# Reworking an Antibody Fv Against an HTH ArsR-Type Domain Protein

The target is an HTH arsR-type domain-containing protein from an unclassified actinomycetota; the sequence shown may be one domain of it.

Target: MAGPDFARIPDIIAMLNNGTRRHVCEYLAMQPLTMQQLSQYVSVKQPTFSYHMGALFDSELVTWRFGDDLLYLNPTHVALLQRYACEVLADHNRATKSLLETPPLGPLGL

Starting antibody Fv, with heavy chain (HC) and light chain (LC) each numbered sequentially from its first residue: VH: QVQLQESGAEVMKPGASVKISCKATGYKFARYYLEWMKQRPGGGLEYIGEIYPGTGSTYYNEKFKGKATFTADTSSNTAYMQLSSLTSEDSAVYYCARVSYNGNYWGQGTTLTVSS VL: DIELTQSPATLSVTPGDSVSLSCRASQSVDDELHWYQQKSHEPPRLLIKYGTTLASGIPSRFSGSGSGTDFTLSINSVETEDFGMYFCGQAAGDPRTFGGGTKLEIK

Modelled complex:
């Protein structure tokens, strides 16, 4: 698997393996939100919500930006997941194409 | 770098109240949940509750409602936990921590001793 | 509350031994189970997150396995710096709870 930044993929997958964290990401994909708005929209009990936000911050999947009080989805980390999936598919397509080609004949077929 | 500095050890009499401070540096204090933990001698950890300093919103473990009260001062980047009506059961080390998946943002602990 | 039961309470070992520590939950916590190390006079340090994922900066001799209710922390070839307390903690339920700990001590 190519790409030096793919070392983050296990953490990104672990973040998205939880429904609450996916809902947070889905809401932030639609627009930036305050912490208060997000806590109301996600509808889980407070210690569960705060724990998931801590996880999303540590993985950098959710960030603050300078100059406002809004939470943002980190587009670089989302794009990394997309690139990883595309690279796996590209590797598969190359391997499948190679397997479907007529193999070289052995010494007798030359 | 993230640091949480707690106030010093306390020796208190039963029935008194104590206020433990937790000063945060190295991050935007108002933007992250901060939690409090209790650790009695013999090792067990208990979650007391948490505060969001940006709004002052709090959550308490039911076991500690009426015992613990959280406040935060965003001008001094300091969180506070007040423990009321102290008994010997309140003797413990108390930690503040920034809620963190990676577990690296704990205060050094404040030892509270309640004795007659 | 979700109870976490750790066993054994104490492990006495010689450096170089390999050990396993158990944490059992009273109900499923899915993968929201974390392992912490605590040395004397220090706050806890995260070792394993989500049952199996090694935390940043933690040596590879530490590993975690399990999901749901049964979790194991393994230390391959214990080093002298590994002696201390080990706790599991869960974040699936309200409130968050911790196990009673396992003390790893020199034989």
């Amino acid at each position: 698997m190519a790409g030096p930044d793919f070392a983050r993929i296990p953490d990104i997958i672990a973040m998205l393996n939880n429904g609450t964290r996916r809902h947070v990401c889905e809401y932030l994909a639609m627009q930036p939100l305050t912490m208060q708005q997000l806590s109301q929209y996600v509808s889980v009990k407070q210690p569960t919500f705060s724990y998931h936000m801590g996880a999303l911050f540590d993985s950098e999947l959710v960030t603050w930006r300078f100059g406002d009080d809004l939470l943002y989805l980190n587009p670089t980390h989302v794009a990394l997941l997309q690139r990883y999936a595309c690279e796996v598919l590209a590797d598969h397509n190359r391997a499948t194409k190679s397997l479907l080609e007529t193999p070289p004949l052995g010494p007798l077929g030359l | 770098q993230v640091q949480l500095q707690e106030s010093g050890a306390e020796v208190m009499k039963p029935g008194a109240s104590v206020k433990i401070s937790c000063k945060a540096t190295g991050y935007k204090f108002a933007r992250y949940y901060l939690e409090w933990m209790k650790q009695r001698p013999g090792g067990g950890l208990e979650y007391i509750g948490e505060i969001y300093p940006g709004t002052g919103s709090t959550y308490y473990n039911e076991k500690f409602k009426g015992k613990a009260t959280f406040t935060a001062d965003t001008s001094s980047n300091t969180a506070y936990m007040q423990l009321s009506s102290l008994t010997s059961e309140d003797s413990a080390v108390y930690y503040c921590a920034r809620v963190s998946y990676n577990g690296n943002y704990w205060g050094q602990g404040t030892t509270l001793t309640v004795s007659s | 509350d979700i109870e976490l039961t750790q066993s054994p309470a104490t492990l006495s070992v010689t450096p170089g031994d390999s050990v396993s520590l158990s944490c059992r939950a009273s109900q499923s916590v899915d993968d929201e189970l974390h392992w912490y190390q605590q040395k004397s006079h220090e706050p806890p340090r995260l070792l394993i997150k989500y049952g199996t994922t090694l935390a940043s900066g933690i040596p590879s001799r530490f590993s975690g396995s399990g999901s749901g209710t049964d979790f194991t922390l393994s230390i391959n070839s214990v080093e002298t710096e590994d002696f201390g307390m080990y706790f599991c903690g869960q974040a699936a339920g309200d409130p968050r709870t911790f196990g009673g700990g396992t003390k790893l001590e020199i034989k």

Every structure and every binding outcome below was computed by a model, and none should be taken as a laboratory result.

## 1. HC E50Y + HC Y59R + LC E32D

Status of HC E50Y + HC Y59R + LC E32D: predicted affinity fell far below that of the starting design, which stayed the running best. In CDR-H2, HC E50 had hydrogen-bonded to target S50 and HC Y59 had packed on target Q46 and P47. In CDR-L1, LC E32 had formed a salt bridge with target R21. The model could not place the mutant with confidence, so its contacts explain nothing. One inference is that replacing E50 cost a useful acidic group, but the three swaps were not separated.

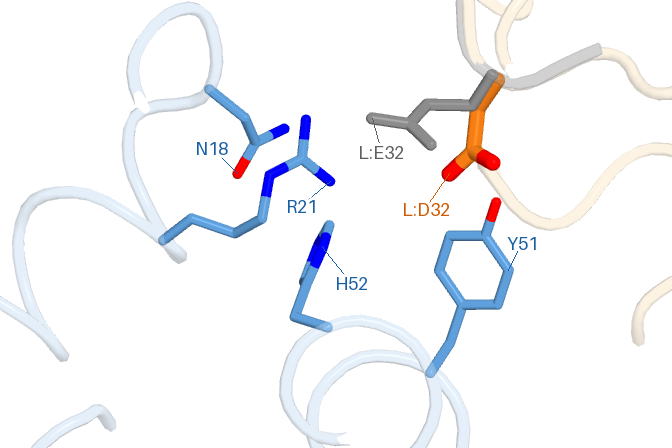
LC E32D laid onto the earlier design's pose, with the old side chain in gray, the new one in orange and target residues, including R21 and Y51, in blue. Throughout, dashed lines are the polar contacts of just the one model drawn; the text follows the consensus of the predictions, so the two can differ.

## 2. HC R31I + HC Y101N

In the event of HC R31I + HC Y101N, affinity for the target would probably increase, and both swaps were carried forward. In CDR-H1, R31 had packed on target W64 and paired with the acid D69. I31 gave up that charge pairing and packed on target W64 and L71, while nearby HC K28 now reached W64 and the backbone of R65 and D68. In CDR-H3, Y101 had packed on target M15, A55 and D58; N101 packed on Y51 instead. A likely reason is that a greasy side chain at 31 suited W64 and L71 while K28 supplied the positive charge.

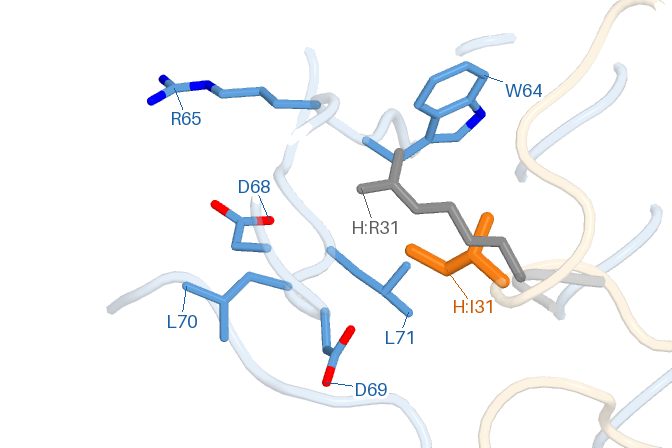
HC R31I beside target W64, D68, D69 and L71.

## 3. HC K28T + HC V99P + HC S100G

Per the model, binding after HC K28T + HC V99P + HC S100G, relative to the running best, moved neither up nor down, and none of the swaps was kept. T28 still packed on target W64 but lost K28's hydrogen bonds to the backbone of R65 and D68. In CDR-H3, P99 kept V99's packing on target Y51 but not on S50, and G100 lost S100's hydrogen bond to D58. HC Y32 gained a hydrogen bond to that same D58, which may have offset some of the losses.

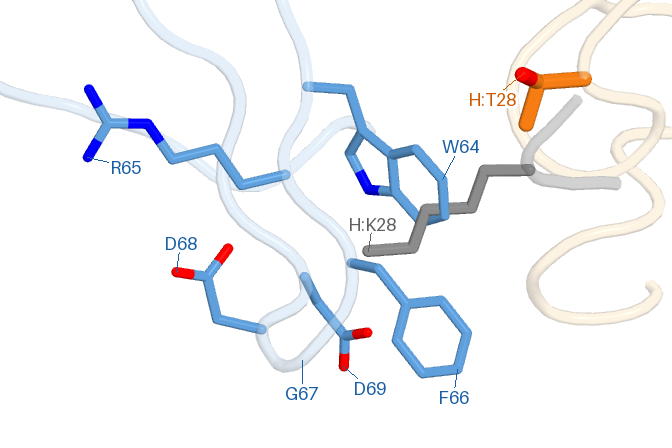
HC K28T beside target W64, R65, D68 and D69.

## 4. HC A30T + HC S100G + LC A92I

The binder was altered by HC A30T + HC S100G + LC A92I, and its predicted grip on the target was thereby tightened. All three swaps were carried forward. In CDR-H1, T30 only grazed target D69, where A30 had made no steady contact. G100 gave up S100's hydrogen bond to D58, but neighboring HC N102 now met D58 through its backbone and by packing. In CDR-L3, I92 formed a backbone hydrogen bond to target T48, which A92 had merely brushed. Glycine's small size may have let the loop settle against D58, though no swap was tested alone.

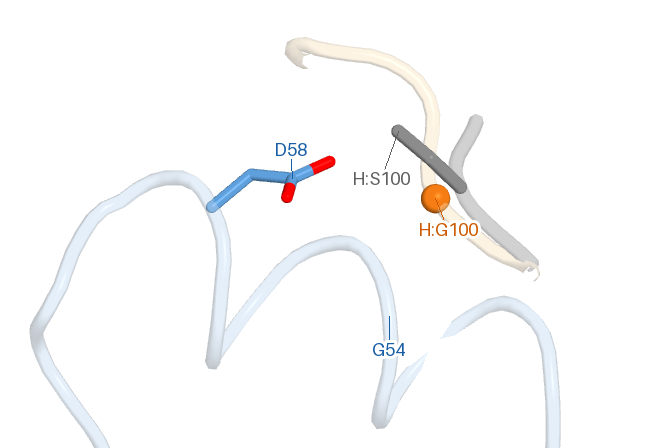
HC S100G beside target G54 and D58.

## 5. HC I31R + LC I92A

It was the HC I31R + LC I92A variant whose binding was assessed here, and that binding was predicted to be far weaker than that of the running best, which stood. R31 still packed on target W64 and hydrogen-bonded to the backbone of R65 and D68, but it lost I31's contacts with D69 and L71. It also took over K28's role: K28 lost its packing on W64 and both backbone hydrogen bonds. A92 lost the backbone hydrogen bond to T48. Two positive side chains competing for one patch is a plausible cost, but the light-chain swap may share the blame.

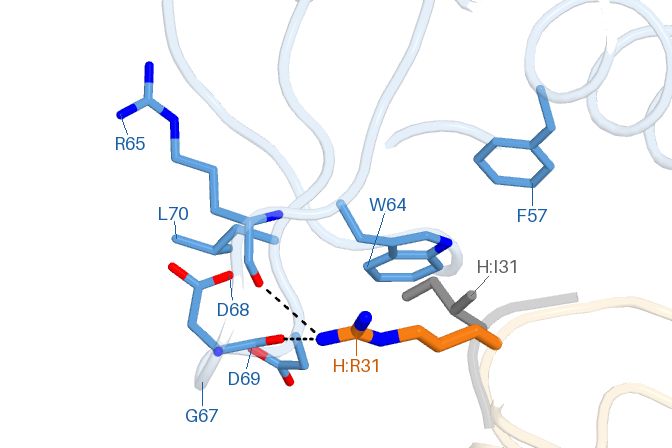
HC I31R beside target W64, R65, D68 and D69.

## 6. HC Y32L + LC K49I

Status of HC Y32L + LC K49I: predicted affinity was retained from the running best, and neither swap was kept. In CDR-H1, Y32 had packed on target F57 and W64 and hydrogen-bonded to W64; L32 kept only the F57 packing. In the light-chain framework, K49 had just grazed target D11, and I49 made no steady contact. Leucine is hydrophobic enough to stay against F57, which may be why so little was lost.

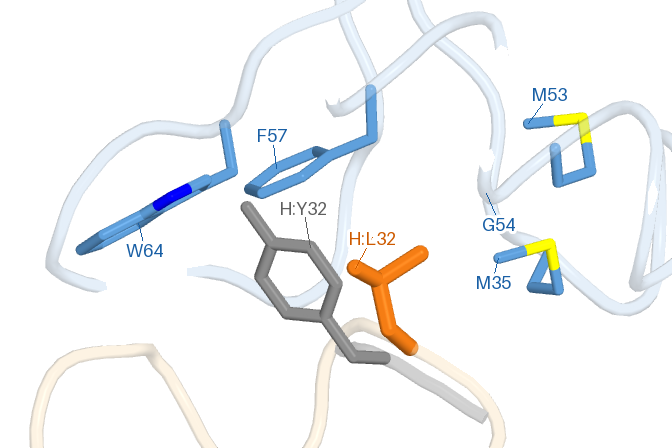
HC Y32L beside target F57 and W64.

## 7. HC Y33D + HC N102H + LC D31L

In the event of HC Y33D + HC N102H + LC D31L, affinity for the target would probably stay put, and the running best was unchanged. In CDR-H1, Y33 had packed on target M35, Q46, F49 and S50 and hydrogen-bonded to Q46. D33 kept that hydrogen bond and the S50 packing but dropped M35 and F49. H102 repeated N102's contacts with D58, while LC L31 lost a glancing touch on N17. HC S57 also gained hydrogen bonds to Q46. Polar contact with Q46 may have compensated for the lost packing.

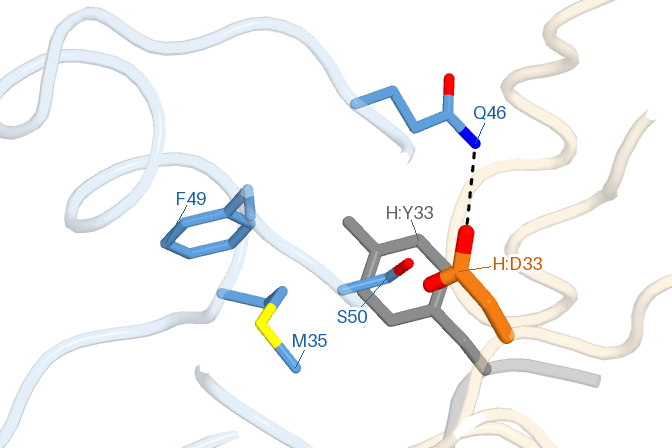
HC Y33D beside target M35, Q46, F49 and S50.

## 8. HC E50Y + HC Y52D + LC P95Y

Per the model, binding after HC E50Y + HC Y52D + LC P95Y, relative to the running best, moved sharply downward, and the swaps were dropped. E50 had packed on target P47 and hydrogen-bonded to S50, Y52 had packed on M35, and LC P95 in CDR-L3 had only skimmed P47. No trustworthy placement emerged for the mutant, so there are no new contacts to read. Putting a charged aspartate where an aromatic ring had met M35 is one likely problem, but the swaps were not separated.

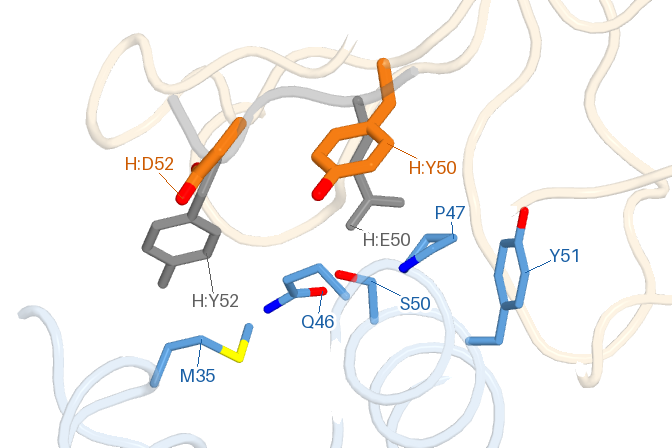
HC E50Y and HC Y52D beside target M35, P47 and S50.

## 9. HC Y33I + LC Y50F

The binder was altered by HC Y33I + LC Y50F, and its predicted grip on the target was thereby loosened greatly. The running best stayed in place. I33 kept only the packing on target S50, losing M35, F49 and all contact with Q46. In CDR-L2, F50 still packed on M15 as Y50 had. Isoleucine has no polar group to offer Q46, whereas D33 had kept that hydrogen bond without a predicted loss; this may be the difference, although Y50F was not tested apart.

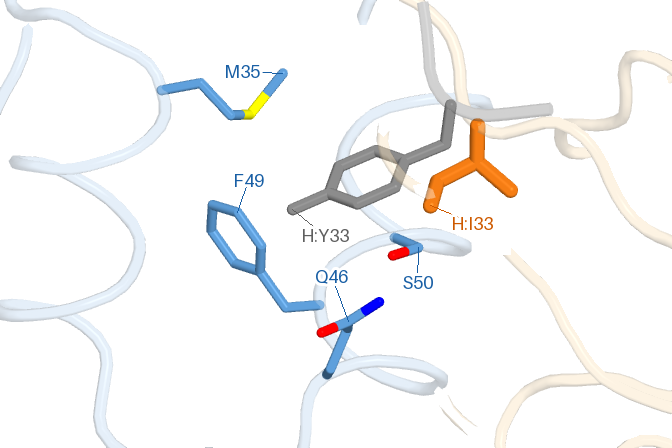
HC Y33I beside target M35, Q46, F49 and S50.

## 10. LC Y50W + LC G93H + LC R96W

It was the LC Y50W + LC G93H + LC R96W variant whose binding was assessed here, and that binding was predicted to be weaker than that of the running best, which was kept. W50 held on to target M15 and added packing on Y51 and A55. In CDR-L3, H93 lost G93's light touch on P47 and T48, while W96 packed on P47 and Y51 but lost R96's hydrogen bond to Y51. HC N102 also lost its backbone hydrogen bond to D58. Extra aromatic surface perhaps did not repay the lost polar contacts.

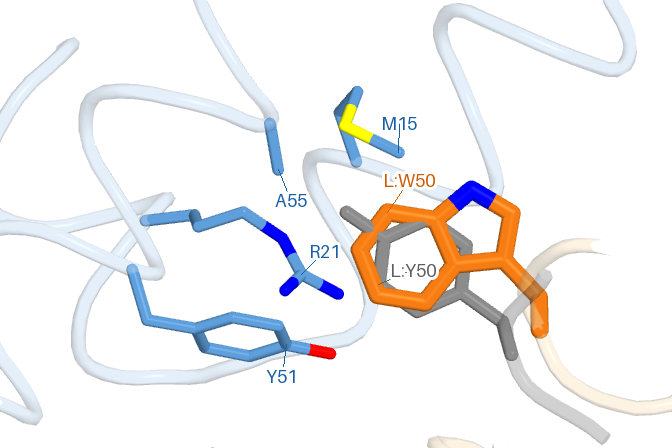
LC Y50W beside target M15, Y51 and A55.

## 11. HC E50R + LC E32D + LC Y50F

Status of HC E50R + LC E32D + LC Y50F: predicted affinity was greatly diminished versus the running best, which did not change. The original residues had met target P47 and S50 (HC E50), R21 (LC E32) and M15 (LC Y50). The mutant's pose was too uncertain to show what replaced those contacts. R50 reverses the charge of E50, a plausible source of trouble, but the result belongs to the set.

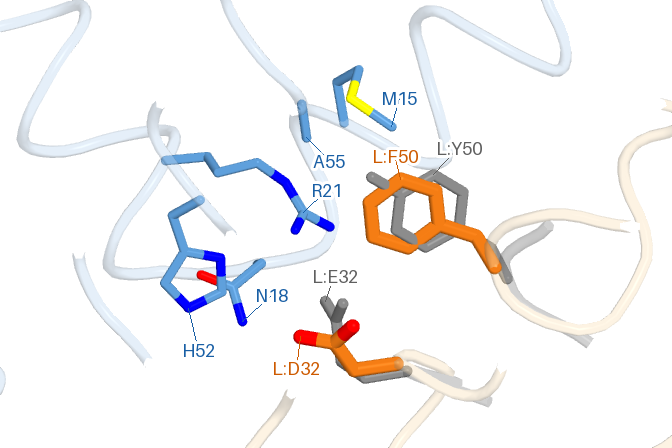
LC Y50F and LC E32D laid onto the earlier design's pose, beside target M15 and R21.

## 12. HC N101Q + LC D31N + LC A91L

In the event of HC N101Q + LC D31N + LC A91L, affinity for the target would probably increase, and all three swaps were carried forward. Q101 kept N101's backbone hydrogen bond to target D58. LC N31 lost only a faint touch on N17. In CDR-L3, L91 packed on Y51 as A91 had, while LC H34 and I92 gained packing on Y51 and I92 also reached H52. The larger hydrophobic leucine may have helped fill the space around Y51, though its share is unproven.

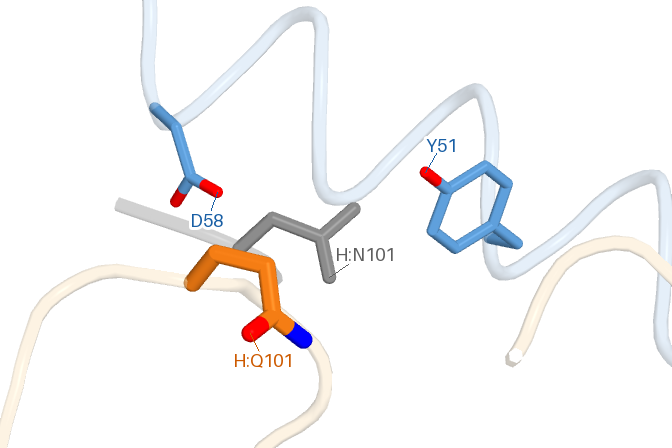
HC N101Q beside target Y51 and D58.

## 13. HC V99W + LC E32T + LC G93D

Per the model, binding after HC V99W + LC E32T + LC G93D, relative to the running best, moved downward, and no swap was kept. W99 gained packing on target Y51, G54, A55 and D58 and a hydrogen bond to the backbone of Y51. T32 still packed on Y51 but lost E32's salt bridge with R21 and hydrogen bond to Y51. D93 only brushed T48. HC Q101 lost its backbone hydrogen bond to D58. Losing the negative charge opposite R21 is one likely cost.

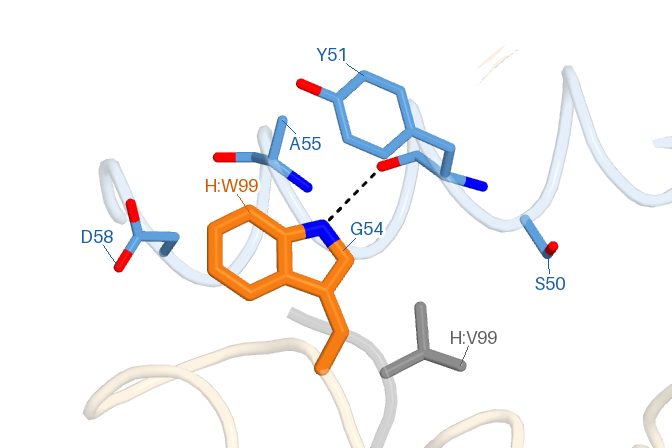
HC V99W beside target Y51, G54, A55 and D58.

## 14. HC Y32R + HC Y52F + LC G93S

The binder was altered by HC Y32R + HC Y52F + LC G93S, and its predicted grip on the target was thereby kept as it was. The swaps were not adopted. R32 lost Y32's contacts with target W64 but stayed on F57 and formed a salt bridge with D58. F52 packed on M35 just as Y52 had, and S93 kept a slight touch on T48. At position 52, the shared aromatic ring probably matters more than tyrosine's hydroxyl.

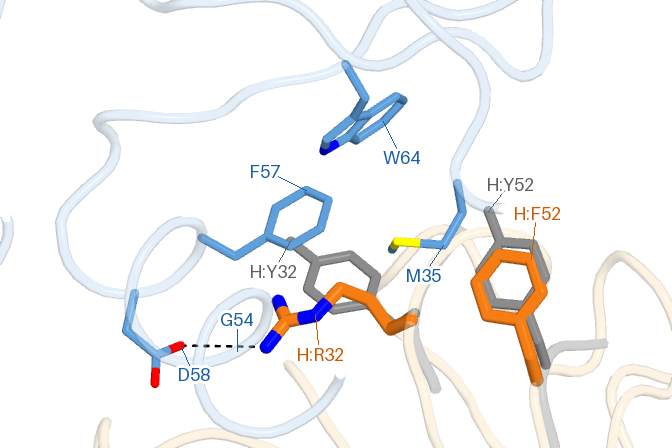
HC Y32R and HC Y52F beside target M35, F57, D58 and W64.

## 15. HC I31L + LC T53V

It was the HC I31L + LC T53V variant whose binding was assessed here, and that binding was predicted to be weaker than that of the running best, which held. L31 packed on target W64 and D69 but lost I31's contact with L71. In CDR-L2, V53 lost T53's faint touch on D11. HC R98 gained a salt bridge with D58, yet the prediction still fell. Leucine is as greasy as isoleucine, so the difference may lie in its shape.

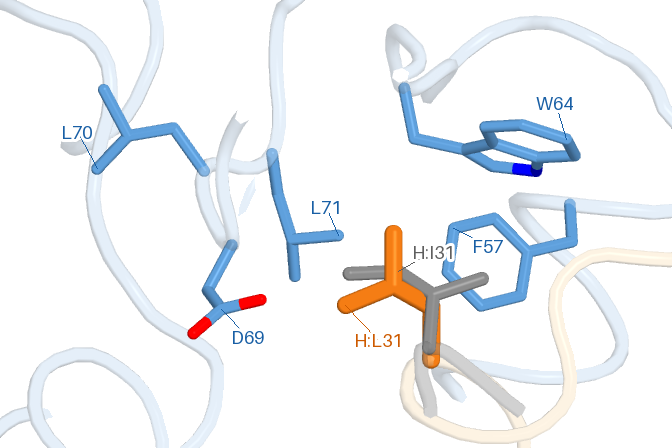
HC I31L beside target W64, D69 and L71.

## 16. HC G100S + HC Q101Y + LC I92S

Status of HC G100S + HC Q101Y + LC I92S: predicted affinity diminished versus the running best, and the swaps were dropped. S100 regained a hydrogen bond to target D58, and Y101 packed on A55 while keeping the backbone hydrogen bond to D58. S92, however, lost every steady contact that I92 had made with T48, Y51 and H52, and LC E32 and H34 lost their hydrogen bonds to Y51. Small, polar serine probably could not replace isoleucine's hydrophobic packing.

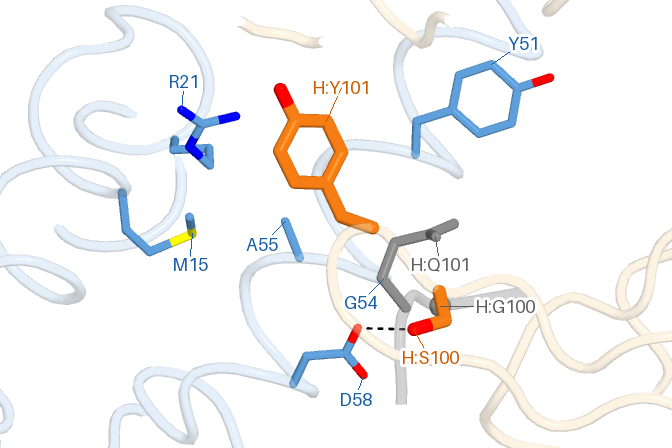
HC Q101Y and HC G100S beside target Y51, A55 and D58.

## 17. HC I31R + HC Y52D + LC R96D

In the event of HC I31R + HC Y52D + LC R96D, affinity for the target would probably decrease greatly, and the running best was left alone. R31 again displaced K28 from target W64 and the backbone of R65 and D68, although K28 gained a salt bridge with D69. D52 lost the packing on M35. D96 lost R96's packing on P47 and its hydrogen bonds to S50 and the backbone of P47. Aspartate cannot supply the aromatic surface that M35 had met, a likely part of the loss.

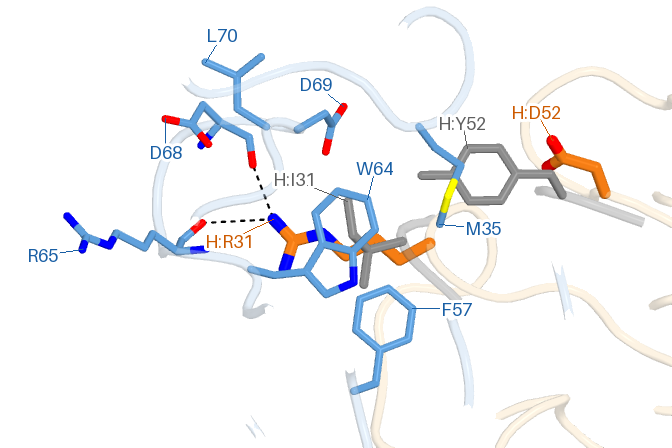
HC I31R and HC Y52D beside target M35, W64, R65 and D68.

## 18. HC K28T + HC N104L

Per the model, binding after HC K28T + HC N104L, relative to the running best, moved downward, and neither swap was kept. T28 packed on target W64 but lost K28's hydrogen bonds to the backbone of R65 and D68. HC I31 shifted from D69 and L71 to F57, and Y32 traded its hydrogen bond to W64 for one to D58. In CDR-H3, neither N104 nor L104 made steady contact. Threonine's shorter, uncharged side chain probably suits this acidic loop less well than lysine.

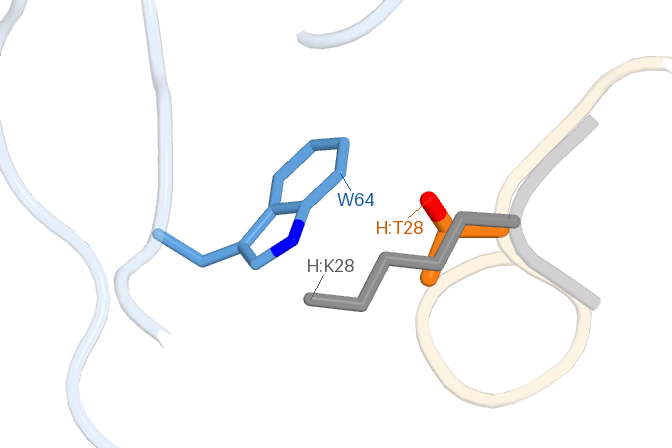
HC K28T, with the old binder laid onto the new pose, beside target W64.

## The design that came out ahead

The best design overall was the one set by HC N101Q + LC D31N + LC A91L, on top of the earlier gains. Its modelled binding was far stronger than the starting design's, and its predicted interface was confident.

Final antibody Fv: VH: QVQLQESGAEVMKPGASVKISCKATGYKFTIYYLEWMKQRPGGGLEYIGEIYPGTGSTYYNEKFKGKATFTADTSSNTAYMQLSSLTSEDSAVYYCARVGQNGNYWGQGTTLTVSS VL: DIELTQSPATLSVTPGDSVSLSCRASQSVDNELHWYQQKSHEPPRLLIKYGTTLASGIPSRFSGSGSGTDFTLSINSVETEDFGMYFCGQLIGDPRTFGGGTKLEIK

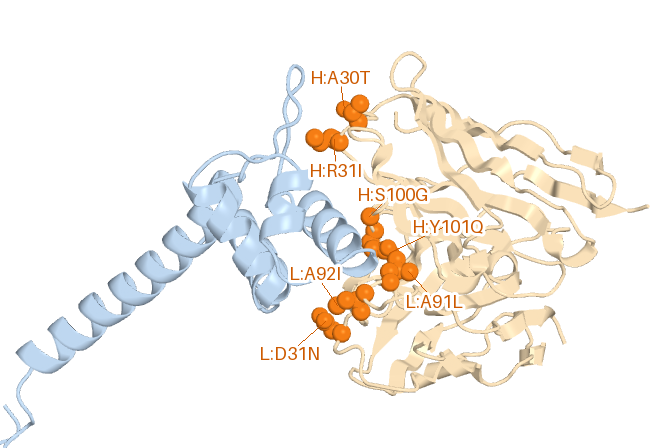
The whole final complex, with the target in pale blue, the binder in pale orange and the side chains that differ from the start as orange spheres.

## What this target wants from a binder

The predictions favor a division of labor in CDR-H1. HC 31 should be hydrophobic, with isoleucine ahead of leucine, to meet target W64 and L71. HC K28 should stay to reach the backbone of R65 and D68. Arginine at 31 crowded K28 out in both later sets that used it. HC 32 is forgiving: leucine and arginine both held level.

In CDR-H2, keep the acid at HC 50; tyrosine and arginine there appeared only in sets that fell badly. HC 52 wants an aromatic ring against M35, not aspartate. At HC 33, tyrosine or another side chain able to hydrogen-bond with Q46 looks safer than isoleucine.

In CDR-H3, glycine at 100 and asparagine or glutamine at 101 accompanied gains, with the backbone meeting D58. Bulky tryptophan at 99 came with a loss.

On the light chain, E32 should stay opposite R21, since both aspartate and threonine appeared in losing sets. Hydrophobic I92 and L91 suit the surface around Y51, and R96 suits P47 and S50 better than tryptophan or aspartate did. Keep Y50 as well, and expect little from changing G93.

Most of these swaps were tested in company, so each lesson is a lead to test singly, not a settled rule.